# Reading a minibinder's interface with bleomycin resistance protein

The starting design was a 72-residue minibinder that sat against bleomycin resistance protein with one helix and one strand. The strand paired with a strand of the target, and the helix lay over the neighboring side chains.

Target sequence: MKFNKLIPELSVKDIHKSKKFYLEILGFKLNYERTEDQFAFISLNGAQMMIEQCNGHWETAELEYPYGRGINFQIEVENIEVILQNLKNHNISLFRDTMINNYSGFTQKEFIVQDPDGYLLRFSQAYSIQ

Starting design: ATRFVVRAPRDFADYAGVVYRILDERIEGDNAIRVVKRRGRRLTVDVYKADDDDTRAAFEENGYTVFSVRPL

Predicted complex (target, then binder):
Amino acid sequence: MKFNKLIPELSVKDIHKSKKFYLEILGFKLNYERTEDQFAFISLNGAQMMIEQCNGHWETAELEYPYGRGINFQIEVENIEVILQNLKNHNISLFRDTMINNYSGFTQKEFIVQDPDGYLLRFSQAYSIQ
Amino acid sequence: ATRFVVRAPRDFADYAGVVYRILDERIEGDNAIRVVKRRGRRLTVDVYKADDDDTRAAFEENGYTVFSVRPL
């Protein structure tokens, strides 16, 4: 796997809860982790992220829910419907319901969900019109 | 999953990422690793979804010493 040039690292309140959300519910792949550091490197269709339980190293100010205020992560996926169904099966409400945008030559479907700490994940899938 | 106890050829700052990269480059598939313990260059690594012989070869080809291999 080639590492992306930009890989966000998110401080999380509970690494075990975050791992369940990203790996079991959203279907991210666990690439590697450092158990003693409560750190994981995860990916989905080439999107790469790191999650690490809060340890004082990255807190530029006291963190309070929702984390990640003022940012969102747009993640292009290969099968947005699987993600939506998994979220529905786990009774997880969306931050923004599914929206469809039509452009010349393609259609984009997206939705936004909050992770356990409130980070905004904007999942998107583009379809070619044929 | 299989537990490998190895010694890295160097004390890499990104010790888990380096292991993942050498395995991912050598072994086709959806492998994953978990470094469960680190003491300097000595690593205890759980390896998922990879053949044990291929994994040992990947370690040894990249200068790691393999001390033990234990199926979980």

All structures and binding effects here were computed from modeled interfaces, not measured.

In the binder's second strand, Ile33 and Val35 made backbone hydrogen bonds with the target's Asn31, Glu33 and Thr35. From its first helix, Ala16 and Tyr20 rested on the target's Tyr32, Tyr15 reached the target's Arg34 and Asp37, and Arg21 and Asp24 met the target's N-terminus. Salt bridges joined the binder's Asp30, Arg34 and Arg39 to the target's Lys29, Glu33 and Glu36, respectively.

Each round made one or more swaps in the parent, meaning the best design so far, and was compared with it.

## The paired strand and the helix beside it

Round 1 combined Ala16→Arg + Ile33→His + Val35→Tyr, and modeling suggested that this greatly loosened binding. In the parent, the binder's Ala16 and Ile33 both lay against the target's Tyr32, while Val35 helped pair the strands. The variant could not be placed reliably, leaving no new contacts to read. Larger side chains may have crowded a close-fitting surface, but no single swap could be blamed. The parent stayed.

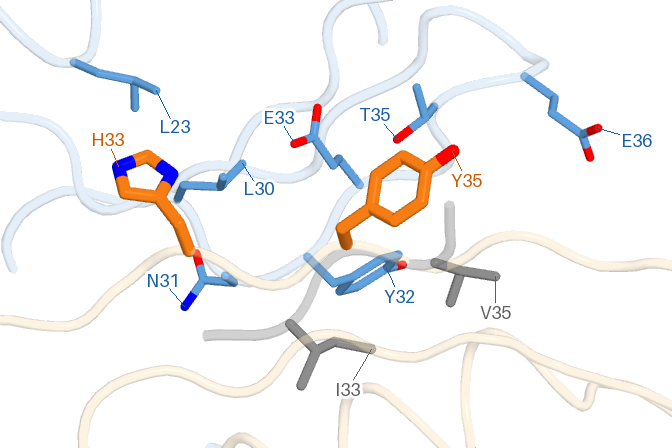
Ile33→His + Val35→Tyr laid onto the parent's pose, with old side chains in gray, new ones in orange and target residues, including Asn31, Tyr32, Glu33 and Thr35, in blue. Only one of the repeated predictions is pictured each time, with dashes for its possible hydrogen bonds; the discussion ignores those that don't recur across predictions.

Round 2 tried Arg21→Gln in the helix, and the variant's predicted grip was tighter than before. Arginine had leaned on the target's Phe3. Glutamine kept that contact and added a hydrogen bond to the backbone of the target's Met1. A shorter, neutral amide may suit this spot better than a long, positive side chain near the target's N-terminus. The swap was carried forward.

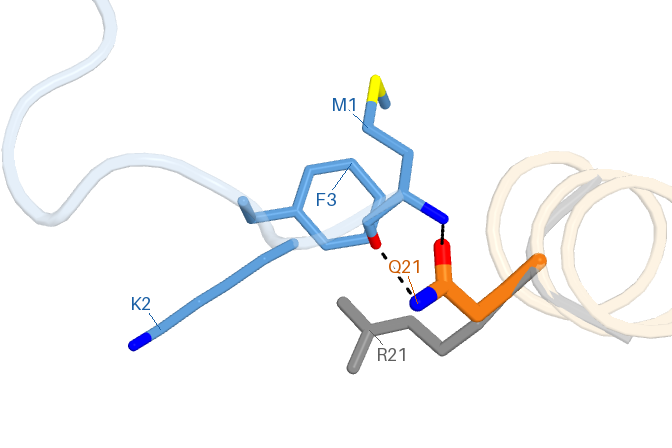
Arg21→Gln with the target's Met1, Lys2 and Phe3.

With Gly17→Ala in place in round 3, the binder was expected to bind better. Glycine had only grazed the target's Phe3 and Tyr32, whereas alanine settled against Tyr32. Its methyl group probably filled a small gap beside the ring, and alanine also favors a helix more than glycine does. This variant became the parent.

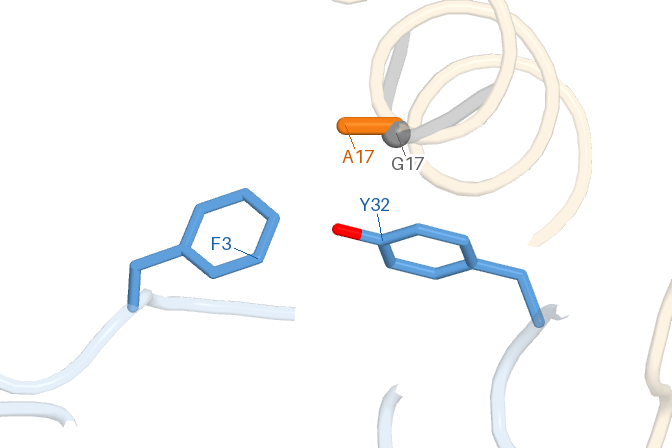
Gly17→Ala with the target's Phe3 and Tyr32.

## Charged side chains along the interface

What Lys37→Arg did to predicted binding in round 4 was essentially nothing. At this position in the second strand, either residue made only glancing contact with the target's Glu36. The swap preserved the positive charge without creating a firm interaction, and it was not kept.

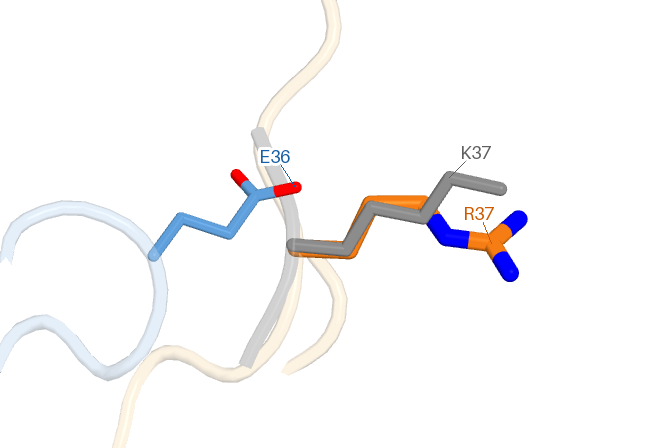
Lys37→Arg with the target's Glu36.

Round 5 put back the original helix residue with Gln21→Arg, which the modeled complex suggested would loosen binding. Glutamine lightly touched the target's Met1 and Phe3 in this parent, and arginine brushed only Phe3. The hydrogen bond from round 2 was not evident here, so it may be just part of the explanation. Still, the comparison had favored glutamine in both directions, and Gln21 stayed.

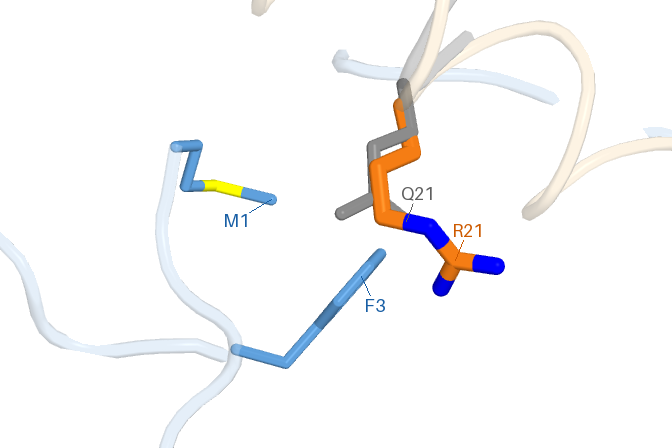
Gln21→Arg with the target's Met1 and Phe3.

Round 6 made Arg34→Glu in the binder's second strand, and the computed grip was far looser than before. Arginine had lain against the target's Glu33 and formed a salt bridge with it, despite the nearby positive charge of the target's Lys19. The variant had no dependable placement. Glutamate might have suited Lys19, but trading attraction to Glu33 for repulsion probably mattered more. The parent kept its arginine.

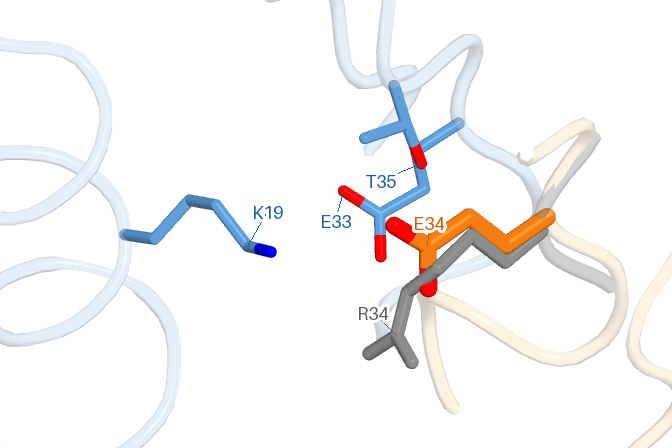
Arg34→Glu laid onto the parent's pose, with the target's Lys19, Glu33 and Thr35.

With Ala17→Thr + Lys37→Arg + Arg38→Pro in round 7, the binder was predicted to bind far worse. The parent's Ala17 had rested on the target's Tyr32, while Lys37 skimmed the target's Glu36 and the backbone of Arg38 hydrogen-bonded to it. No trustworthy arrangement emerged for the variant. Branched threonine could fit poorly in the helix, and proline, which lacks a backbone NH, often disrupts strands. Lys37→Arg had been neutral alone, making the other swaps likelier causes, though neither was isolated. All were dropped.

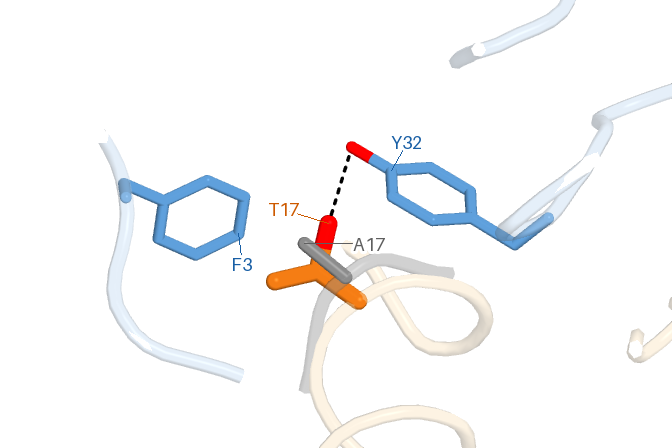
Ala17→Thr with the target's Phe3 and Tyr32.

Round 8 tested Arg38→Lys, and its effect on modeled binding was negligible. Lysine made the same backbone hydrogen bond to the target's Glu36 as arginine had. A main-chain contact can readily survive an exchange of similar side chains, which probably explained the tolerance. The parent was unchanged.

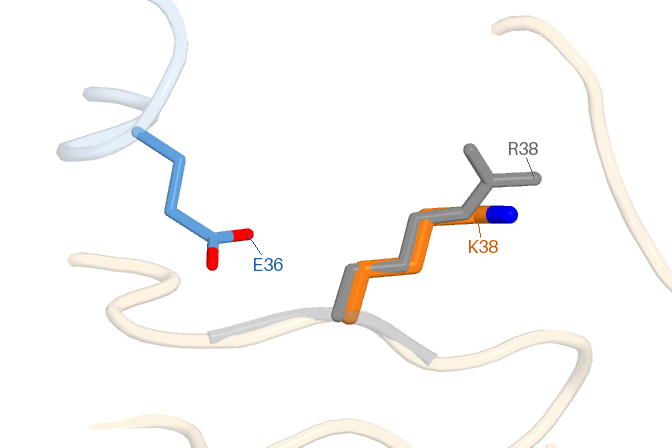
Arg38→Lys with the target's Glu36.

## The loop and the strand it leads into

Round 9 introduced Asn31→Phe in the binder's loop, and the modeled complex pointed to tighter binding. Asparagine had made faint contact with the target's Lys29 and Asn31. Phenylalanine did likewise and also brushed the target's Leu30. A hydrophobic ring near leucine is reasonable chemistry, but such light contacts did not really explain the gain. Phe31 joined the parent.

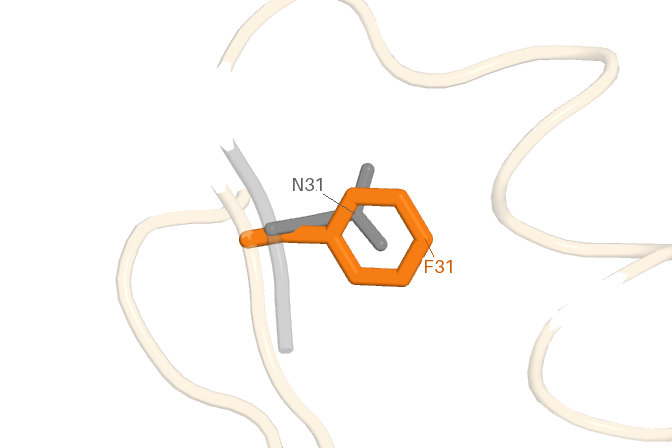
Asn31→Phe, with no target residue near enough to be drawn.

Round 10 moved next door with Ala32→Glu, and the predicted grip was no tighter or looser than before. Both residues sat against the target's Leu30. Glutamate gained no salt bridge, and its charged tip may simply have pointed toward solvent. The swap was left behind.

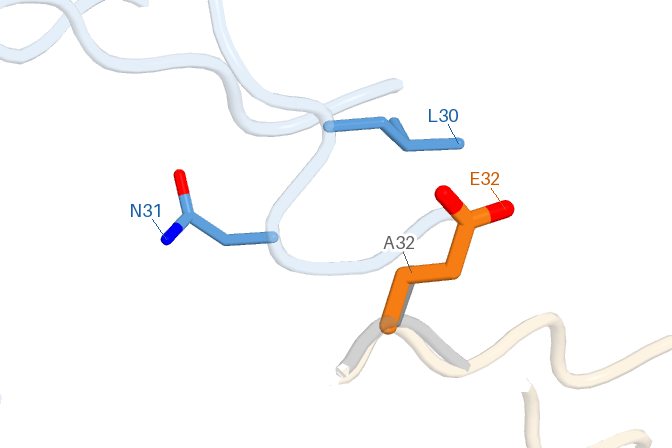
Ala32→Glu with the target's Leu30 and Asn31.

With Asp14→Phe + Arg34→Tyr + Val36→Asn in round 11, the binder was expected to bind far worse. Asp14, in the loop before the helix, had grazed the target's Tyr32 and Arg34, but phenylalanine found no lasting contact. The binder's Tyr34 lay against the target's Leu30 and Glu33 without the old salt bridge. Position 36 kept a light touch on the target's Glu36 and lost that on Thr35.

Other contacts shifted too. The binder's Tyr15 hydrogen-bonded to the target's Glu36 instead of Asp37, and the backbone bond to Glu36 passed from binder position 38 to 37. Losing the salt bridge was a plausible cause, as in round 6, but the swaps could not be separated. None was retained.

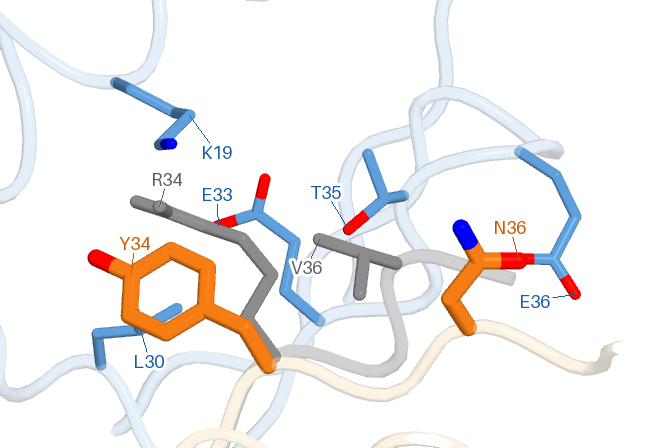
Arg34→Tyr + Val36→Asn with the target's Lys19, Leu30, Glu33, Thr35 and Glu36.

Round 12 repeated Lys37→Arg, now alongside Phe31, and it again did essentially nothing to computed binding. This time arginine rested against the target's Glu36, which lysine had only skimmed. Closer contact did not amount to a predicted advantage, and Lys37 remained.

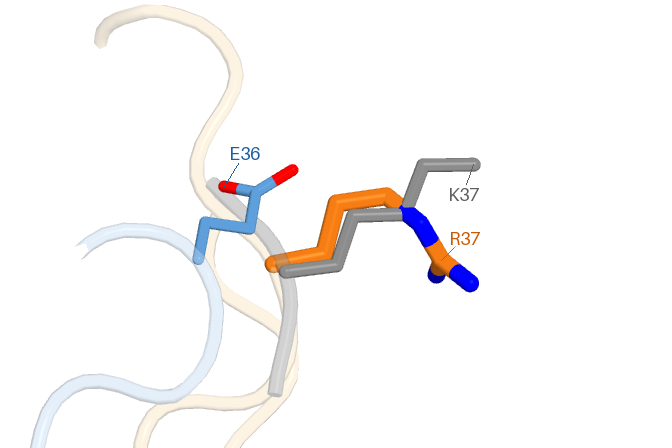
Lys37→Arg beside the target's Glu36.

## Around the target's Leu30 and Tyr32

Round 13 took Val35→Tyr on its own, and the model suggested much looser binding. Tyrosine preserved valine's backbone bonds with the target's Glu33 and Thr35. It even added a backbone hydrogen bond to Thr35 and packing against the target's Tyr32 and Arg34. Elsewhere, however, the binder's Ala17 and Ile33 lost their packing on Tyr32, and its Tyr15 lost the hydrogen bond to the target's Asp37.

The large ring seemed to win its contacts by displacing its neighbors. It may have contributed to the result of round 1 as well. Valine stayed.

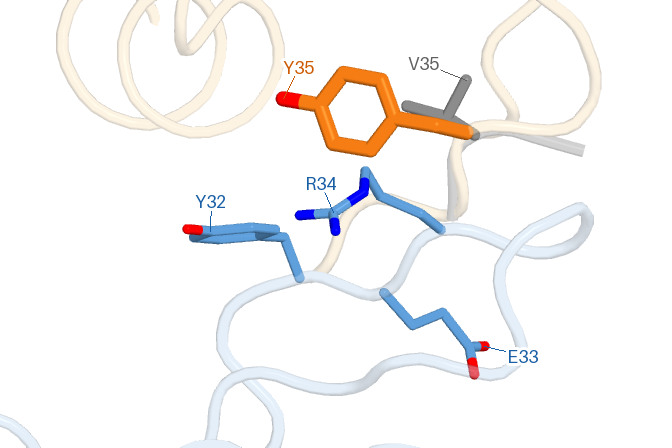
Val35→Tyr with the target's Tyr32, Glu33 and Arg34.

Round 14 removed a hydroxyl from the helix with Tyr20→Phe, and the modeled grip was about the same as before. Tyrosine's hydrogen bonds to the target's Lys29 and Asn31 disappeared, while the ring still lay against the target's Met1, Asn31 and Tyr32. This implied that packing was the residue's main contribution, perhaps because water can replace exposed hydrogen bonds at little cost. The parent kept Tyr20.

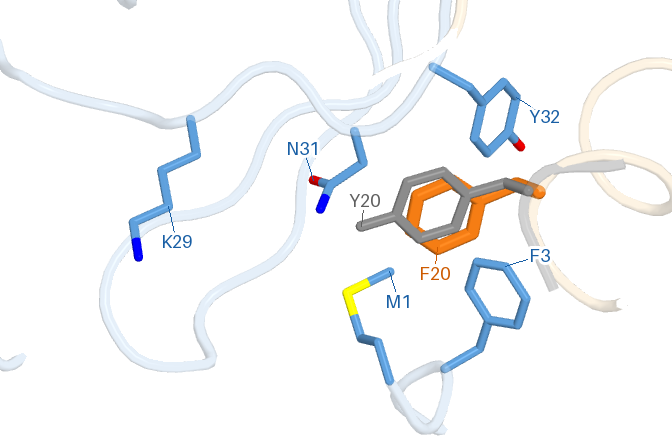
Tyr20→Phe with the target's Met1, Phe3, Lys29, Asn31 and Tyr32.

With Ala32→Ser + Arg38→Lys + Tyr48→Phe in round 15, the binder was predicted to bind better. Serine sat on the target's Leu30 as alanine had, and lysine kept the backbone bond to the target's Glu36. Position 48, in the binder's third strand, had no consistent contact with the target before or after. The contacts therefore did not explain the gain. Arg38→Lys had been neutral in an earlier parent, but no swap could be credited individually, and all three were carried forward.

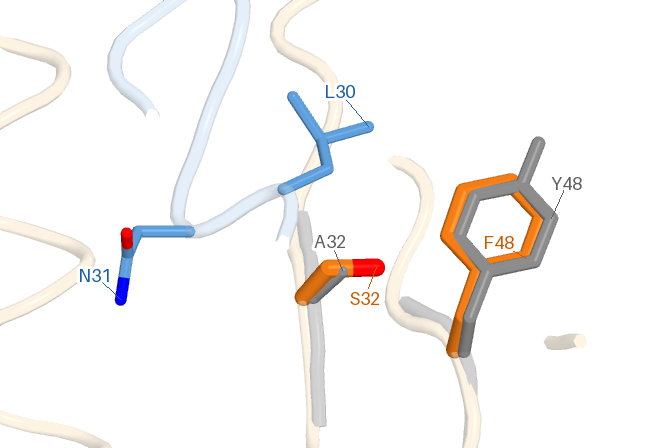
Ala32→Ser + Tyr48→Phe with the target's Leu30 and Asn31.

Round 16 combined Tyr15→Ala + Ser32→Ala + Ile33→Met, and the effect was to reduce predicted binding. Ala15 lost both tyrosine's packing on the target's Arg34 and its hydrogen bond to Asp37. Where serine had rested on the target's Leu30, Ala32 only grazed that residue and the adjacent Asn31. Met33 preserved isoleucine's strand pairing and contact with the target's Tyr32, but the binder's Ala17 no longer packed on that ring. Removing Tyr15 was the most visible loss, though it was never tested alone. The parent stood.

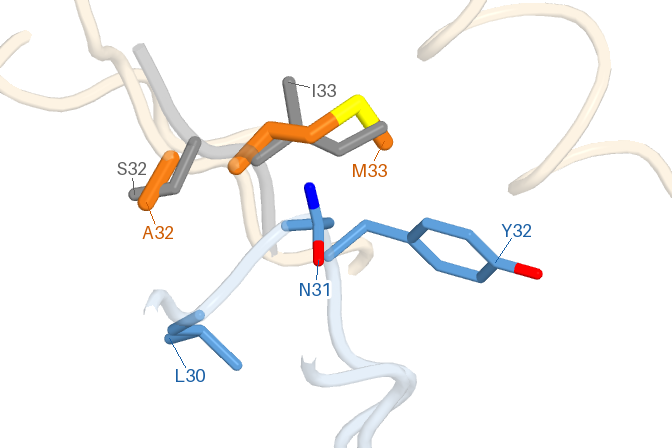
Ile33→Met + Ser32→Ala with the target's Leu30, Asn31 and Tyr32.

## The interface as a whole

The best design overall came from round 15 and carried Gly17→Ala + Arg21→Gln + Asn31→Phe + Ala32→Ser + Arg38→Lys + Tyr48→Phe. Its predicted binding was far better than the starting design's, and its interface was modeled with confidence.

Final design: ATRFVVRAPRDFADYAAVVYQILDERIEGDFSIRVVKKRGRRLTVDVFKADDDDTRAAFEENGYTVFSVRPL

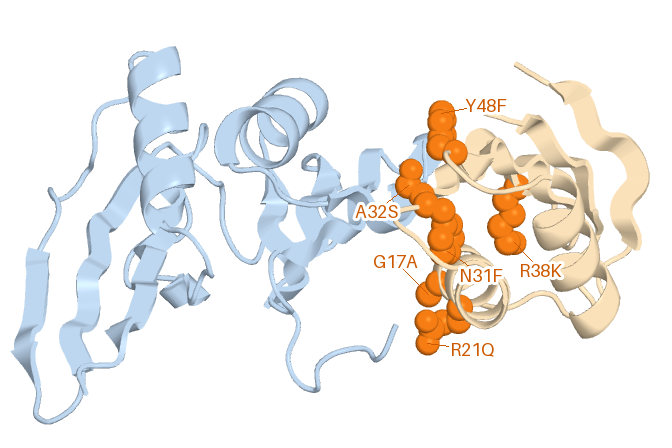
The whole final complex, with the target in pale blue, the binder in pale orange and the side chains that differ from the start as orange spheres.

Against this target, the predictions favored a paired strand with a helix fitted closely beside it. On the binder's strand, Ile33 and Val35 carried the backbone pairing, and position 35 did much better with compact valine than with tyrosine. Position 34 favored a positive arginine facing the target's Glu33. Position 38 accepted arginine or lysine, and position 32 accommodated alanine, glutamate or serine against the target's Leu30.

On the binder's helix, the predictions favored alanine at 17 against the target's Tyr32 and neutral glutamine at 21 near its N-terminus, with either tyrosine or phenylalanine at 20. The best design also retained a small Ala16 and the reach of Tyr15, although these were only changed alongside other swaps. Phenylalanine was preferred at loop position 31 for unclear reasons. The binder's Asp24, Asp30 and Arg39 supplied polar contacts whose importance went untested.

The predictions argued most directly against a bulky ring at binder position 35 and a negative charge at 34, and more tentatively against proline in the strand or removing Tyr15. Above all, they favored keeping the strand pairing, the salt bridge to the target's Glu33 and the close fit around its Tyr32 intact together.